User: Which surface of this bacterial PemK-like protein does the 65-residue minibinder cover?

Target: MRKYEAGTVVEVVFPFEEENASKRRPALVLSDDGGATLIVTKITSRNKGRRWDVCIKRDQFNGLSVDSFVQVDRVIKLSRDKVCDLIPRGSVGPLQLAVIMEKIREFKELSADKTGKSG

Starting binder: DDEDDILFDIFYYILRRLLRERGYYGRDNERELRDFFRSIAKRFGFSDRFQRRYWRRFMRRLRAA

A model of the two together, with the target as the first chain:
Amino acid sequence: MRKYEAGTVVEVVFPFEEENASKRRPALVLSDDGGATLIVTKITSRNKGRRWDVCIKRDQFNGLSVDSFVQVDRVIKLSRDKVCDLIPRGSVGPLQLAVIMEKIREFKELSADKTGKSG
Amino acid sequence: DDEDDILFDIFYYILRRLLRERGYYGRDNERELRDFFRSIAKRFGFSDRFQRRYWRRFMRRLRAA
């Protein structure tokens, strides 16, 4: 079974109907244990200045067609059959992964504060 | 928890990449690998609890690669 490493850029069919559920979009693989689902986050080309967006400049390795933004606050569990192609578009480098990881940690800490009502 | 597992998956990939760049091919010296793991984890702000939880998983995954 094909297993994508963290940082792999894949093309996916987005699972919800907010814009158009059939549209293909790039997504960043955060975790893949080889099972039926993988953990991804959405990549968008729109710069909305969101606190939780991490800019990724396109390059020859990541397969992005334009400079884009990883939305670290929109982590989803995705069925593997929603990945459009076996061969991924590319991957991001370790420096960019470190930036993304730091933002995920920051978001997690702030989200735990907001949802820690029981404690 | 699930979110820490995601962070560890990203962290593992970064560590493996750094090990290759430093020439740490086929590392079996557990003490050197632990010092490296802890040093980089501290640089990225990972807690002592995170480090204790994932150190063994790091070694297992590295040896299986």

Advisor: It covers a largely hydrophobic patch, edged with polar and charged residues, where a target helix meets neighbouring strands. The binder's first helix lays Ile6, Leu7, Ile10 and Ile14 across a surface that includes target Leu30, Ile39, Leu97, Met101 and Ile104. Phe44 in its second helix and Phe46 in the following loop also reach target Met101. All structures and outcomes here are computed, with nothing measured in an experiment.

User: Call the best design so far the parent. What does leucine in place of binder Met59 do?

Advisor: It comes out level with the parent in the prediction and is not kept. Neither side chain at this third-helix position holds a steady contact with the target. Elsewhere, binder Gly45 loses its backbone hydrogen bond to target Arg105.

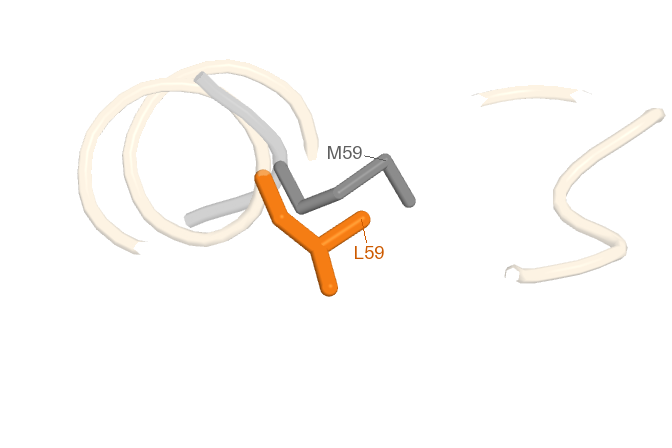
Leucine in place of binder Met59, with the old side chain gray and the new orange; target residues, blue in close-ups, are too distant to appear here. Here and below, any dashes link polar atoms that lie close in one sampled model; only those that persist from model to model count as bonds in the text.

User: And asparagine in place of binder Asp9?

Advisor: That design comes out behind. Both residues sit against target Ser31 and hydrogen-bond to it, so the contacts don't explain the difference. Losing the negative charge may matter.

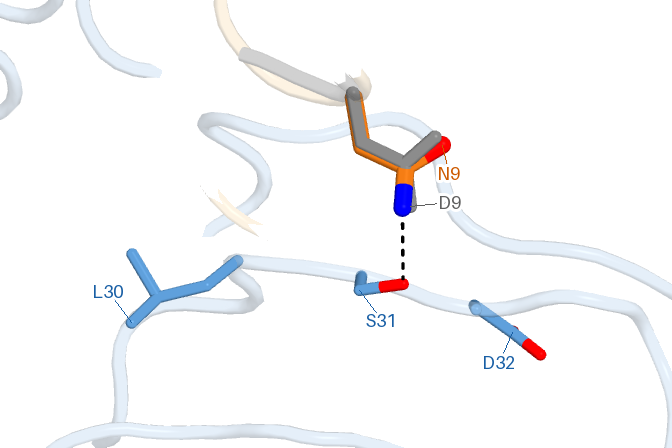
Asparagine in place of binder Asp9, with target Leu30, Ser31 and Asp32.

User: What about valine in place of binder Ile6, together with methionine in place of Ile10?

Advisor: The pair comes out ahead in the prediction and makes the new parent. Val6 retains target Leu30 and Ile39 and adds Ser31. Met10 retains target Leu30, Leu97 and Met101 and extends to Ile100 and Ile104. The salt bridge to target Lys108 also passes from binder Asp4 to Glu3. Long, flexible methionine may fill the hydrophobic patch better, but neither mutation can be credited alone.

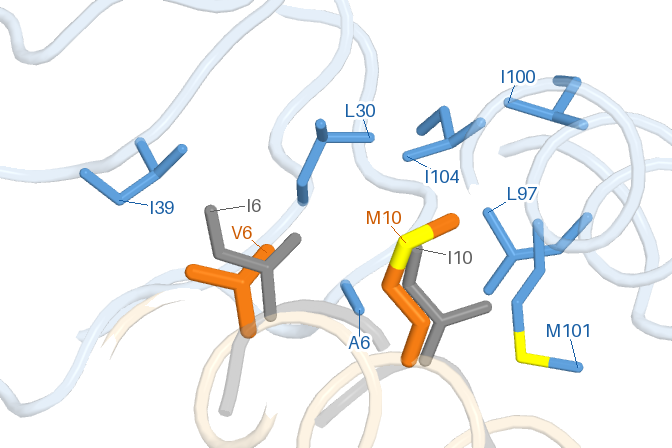
Valine in place of binder Ile6 and methionine in place of Ile10, with target residues including Leu30, Ile39, Met101 and Ile104.

User: How does methionine in place of binder Phe11 fare?

Advisor: The prediction is about even, so Phe11 stays. Its ring rests on target Met101, which methionine only grazes, suggesting that this contact contributes little.

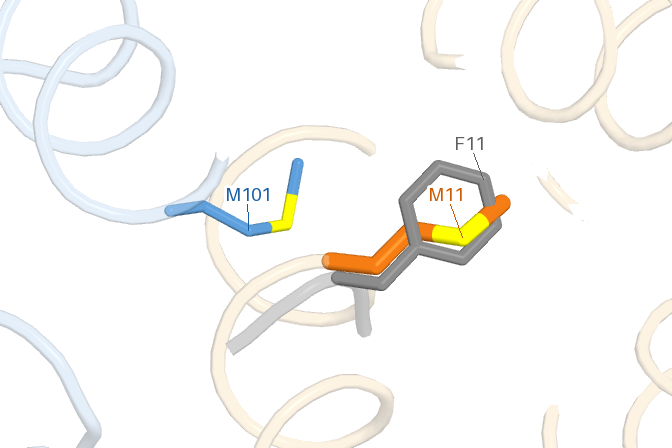
Methionine in place of binder Phe11, with target Met101.

User: Glutamine in place of binder Asp9?

Advisor: This one falls behind the parent. Glutamine still touches target Ser31 but loses the hydrogen bond. Asparagine keeps that bond and also trails, so the missing charge is a plausible shared cause.

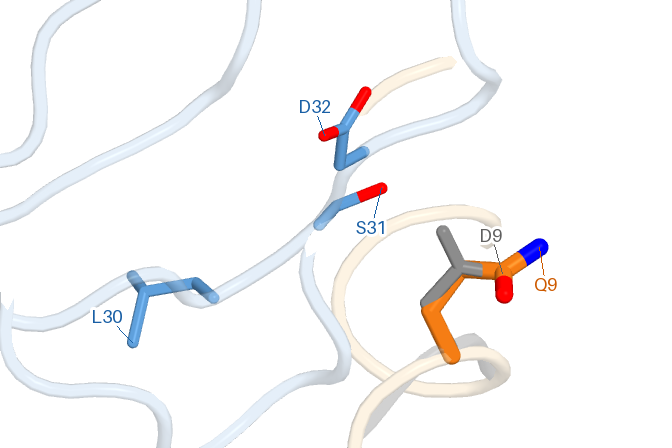
Glutamine in place of binder Asp9, with target Leu30, Ser31 and Asp32.

User: What happens with glutamate in place of binder Asp5?

Advisor: The prediction puts it ahead, and the mutation is carried forward. Aspartate has no lasting target contact, while the longer glutamate just brushes target Ser31. Binder Tyr13 meanwhile loses its packing against the target's Glu5. These small shifts don't clearly explain the gain.

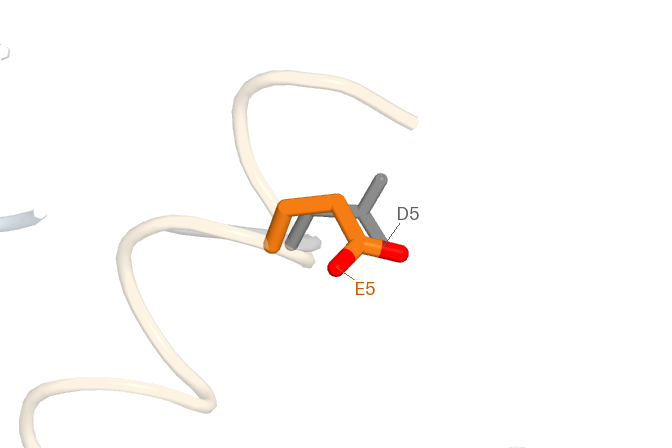
Glutamate in place of binder Asp5, with no target residue near enough to draw.

User: And glutamate in place of binder Asp2?

Advisor: It comes out level, leaving the parent unchanged. Glutamate forms a salt bridge with target Lys77, where aspartate has no steady partner. Water competes for exposed charges, which may be why the bridge adds so little.

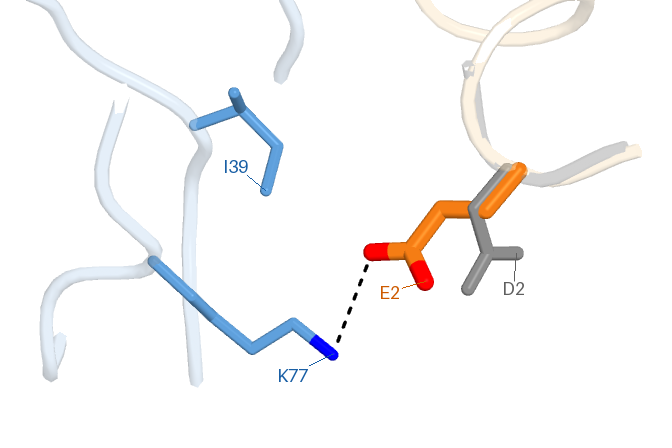
Glutamate in place of binder Asp2, with target Ile39 and Lys77.

User: Asparagine in place of binder Val6?

Advisor: The design lands far behind in the prediction. Valine nestles against target Leu30, Ser31 and Ile39, whereas the variant cannot be placed reliably. A polar amide probably pays for shedding water on this mostly greasy spot.

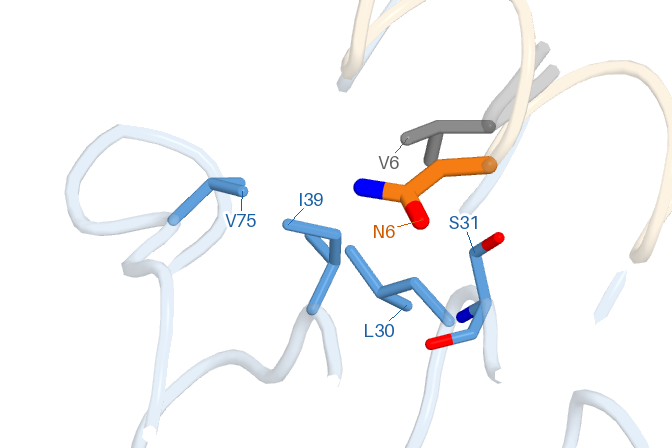
Asparagine in place of binder Val6, overlaid on the parent's pose, with target Leu30, Ser31, Ile39 and Val75.

User: What about glutamate in place of binder Phe44?

Advisor: It comes out far behind too. Phenylalanine covers target Ala98, Met101 and Glu102, and its backbone hydrogen-bonds to Arg105. The variant has no trustworthy modelled position, but it plausibly suffers from losing the ring and bringing a negative charge near target Glu102.

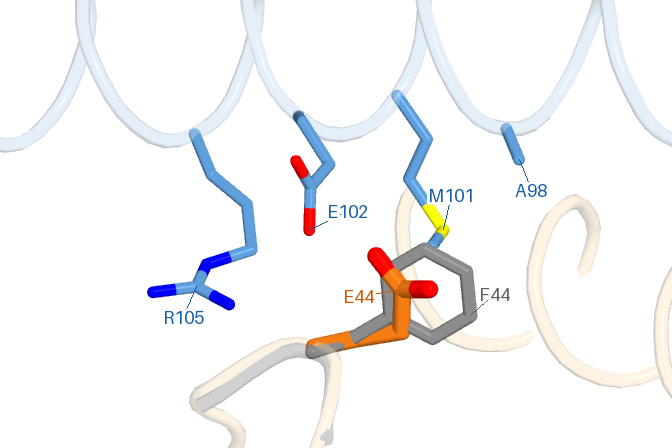
Glutamate in place of binder Phe44, overlaid on the parent's pose, with target Ala98, Met101, Glu102 and Arg105.

User: Glutamine in place of binder Leu7, plus glutamate in place of Asp9?

Advisor: Together they put the design far behind. In the parent, Leu7 leans on target Arg105 and Asp9 hydrogen-bonds to target Ser31; how the variant would sit is uncertain. Lost hydrophobic packing, an overlong acid or both could be responsible.

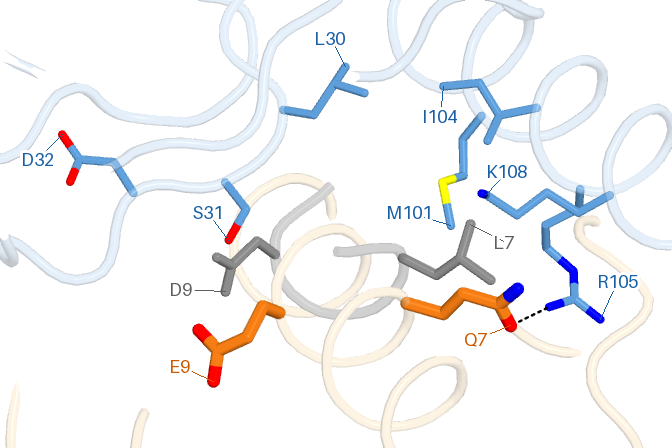
Glutamine in place of binder Leu7 and glutamate in place of Asp9, with target residues including Ser31, Met101 and Arg105.

User: And methionine in place of binder Leu7, with arginine in place of Phe44?

Advisor: This design comes out behind in the prediction. Met7 keeps target Arg105 and adds Met101. Arg44 retains the backbone hydrogen bond and the packing against target Met101 and Glu102, and gains a salt bridge to Glu102, but loses Ala98. The bridge may not make up for the aromatic ring, though the two mutations' effects cannot be separated.

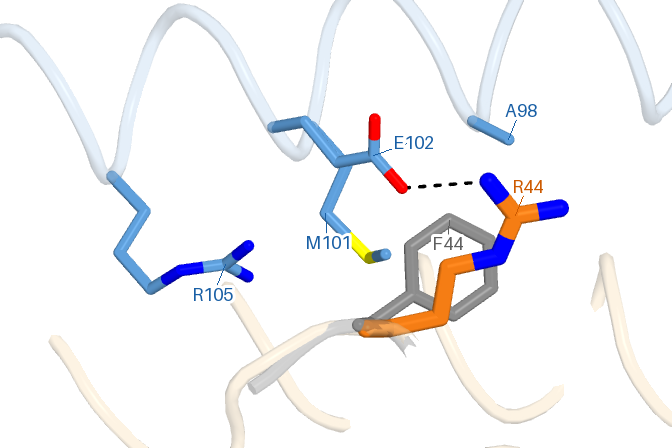
Arginine in place of binder Phe44, with target Ala98, Met101, Glu102 and Arg105.

User: How does tyrosine in place of binder Leu7 fare?

Advisor: It comes out ahead and becomes the parent. Like leucine, tyrosine lies against target Arg105. Elsewhere, packing is lost between binder Glu3 and target Lys108, and between binder Phe11 and target Met101. An aromatic face may suit arginine's flat, charged end, although the contacts alone don't establish that.

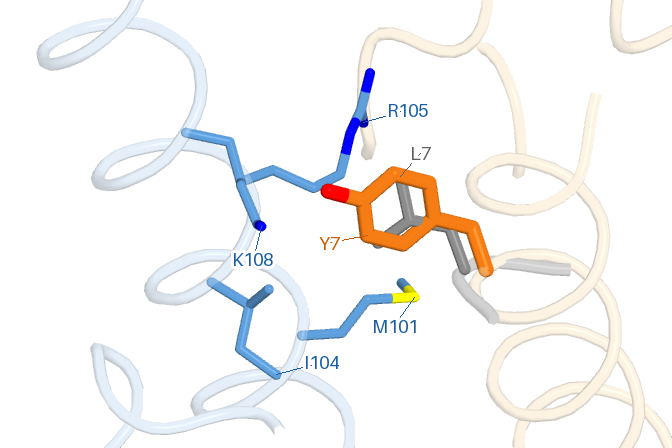
Tyrosine in place of binder Leu7, with target Met101, Ile104, Arg105 and Lys108.

User: Leucine in place of binder Gln51?

Advisor: The prediction places it behind the parent. Neither residue steadily touches the target from this third-helix position, so the contacts offer no explanation.

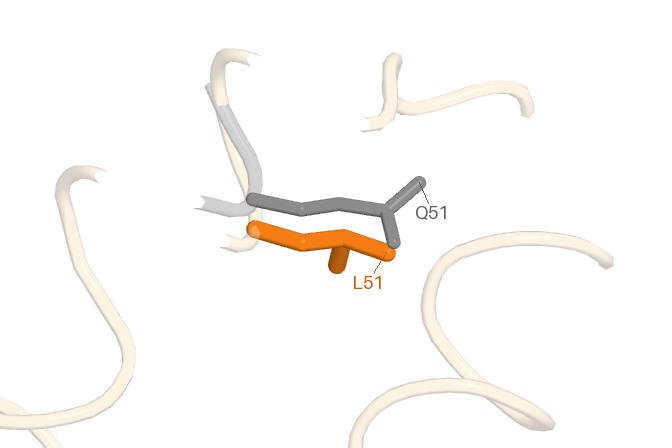
Leucine in place of binder Gln51, with no target residue near enough to draw.

User: What about leucine in place of binder Phe11?

Advisor: The two come out about even, and Phe11 remains. Either side chain only skims target Met101, consistent with a minor role at the interface.

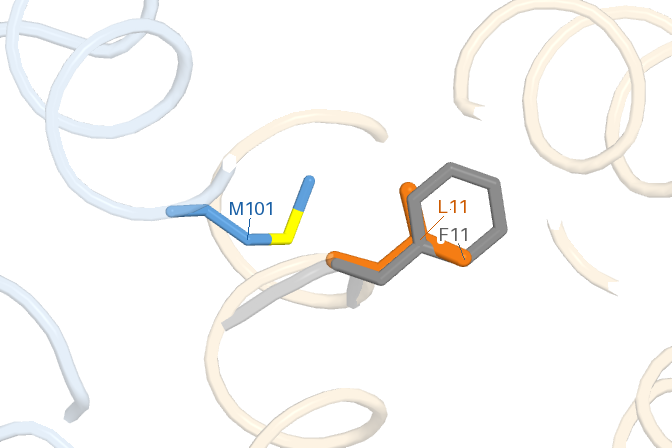
Leucine in place of binder Phe11, with target Met101.

User: What does asparagine in place of binder Asp9 do in this parent?

Advisor: Here it comes out far behind in the prediction. The packing and hydrogen bond with target Ser31 again survive. That hints once more at a role for the charge, but leaves the larger penalty unexplained.

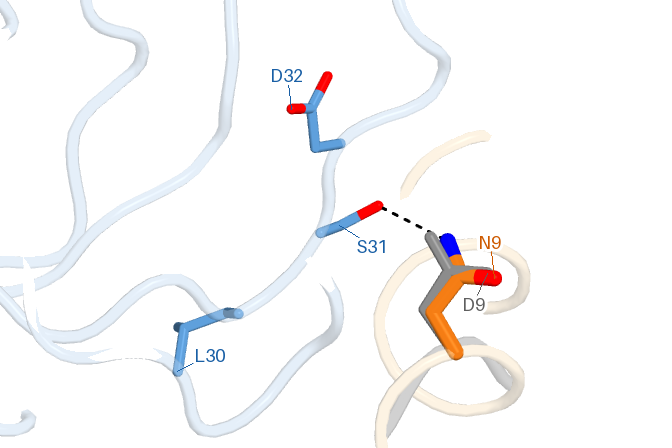
Asparagine in place of binder Asp9, with target Leu30, Ser31 and Asp32.

User: And serine in place of binder Arg17?

Advisor: The design comes out level, so Arg17 stays. Both residues touch target Pro94, a contact that apparently needs neither length nor charge.

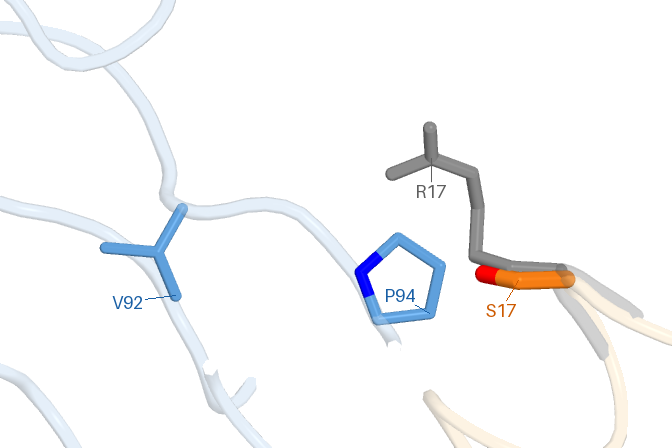
Serine in place of binder Arg17, with target Val92 and Pro94.

User: Which design is best overall?

Advisor: The one carrying Glu5, Val6, Tyr7 and Met10 comes out far ahead of the start in the prediction, with a confidently modelled interface.

Its sequence: DDEDEVYFDMFYYILRRLLRERGYYGRDNERELRDFFRSIAKRFGFSDRFQRRYWRRFMRRLRAA

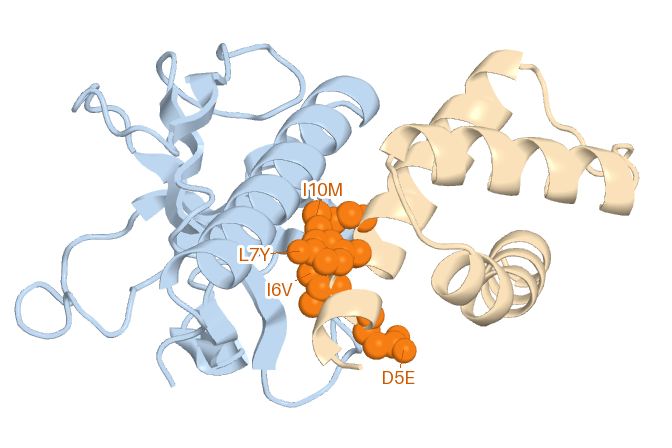
The whole final complex, with the target pale blue, the binder pale orange and side chains that differ from the start as orange spheres.

User: So what does this target want from a binder?

Advisor: The predictions favor a hydrophobic face on the binder's first helix. Val6 sits on target Ser31 and Ile39, and Met10, which arrives with it, spans target Leu30, Leu97, Met101 and Ile104. They also favor aromatic rings, with Tyr7 against target Arg105 and Phe44 over target Ala98, Met101 and Glu102. Near target Ser31, the preferred binder residues are acids: aspartate at position 9 and, for unclear reasons, glutamate at position 5.

Binder Tyr13, Ile14 and Phe46 add packing, Gly45's backbone hydrogen-bonds to target Arg105, and Arg16 forms a salt bridge with target Glu5, though no mutation tests these. Binder positions 2, 11, 17 and 59 tolerate the mutations tried. The predictions argue against asparagine at binder position 6, neutral amides at 9, glutamate at 44 and leucine at 51, and against assuming that an added salt bridge improves a design.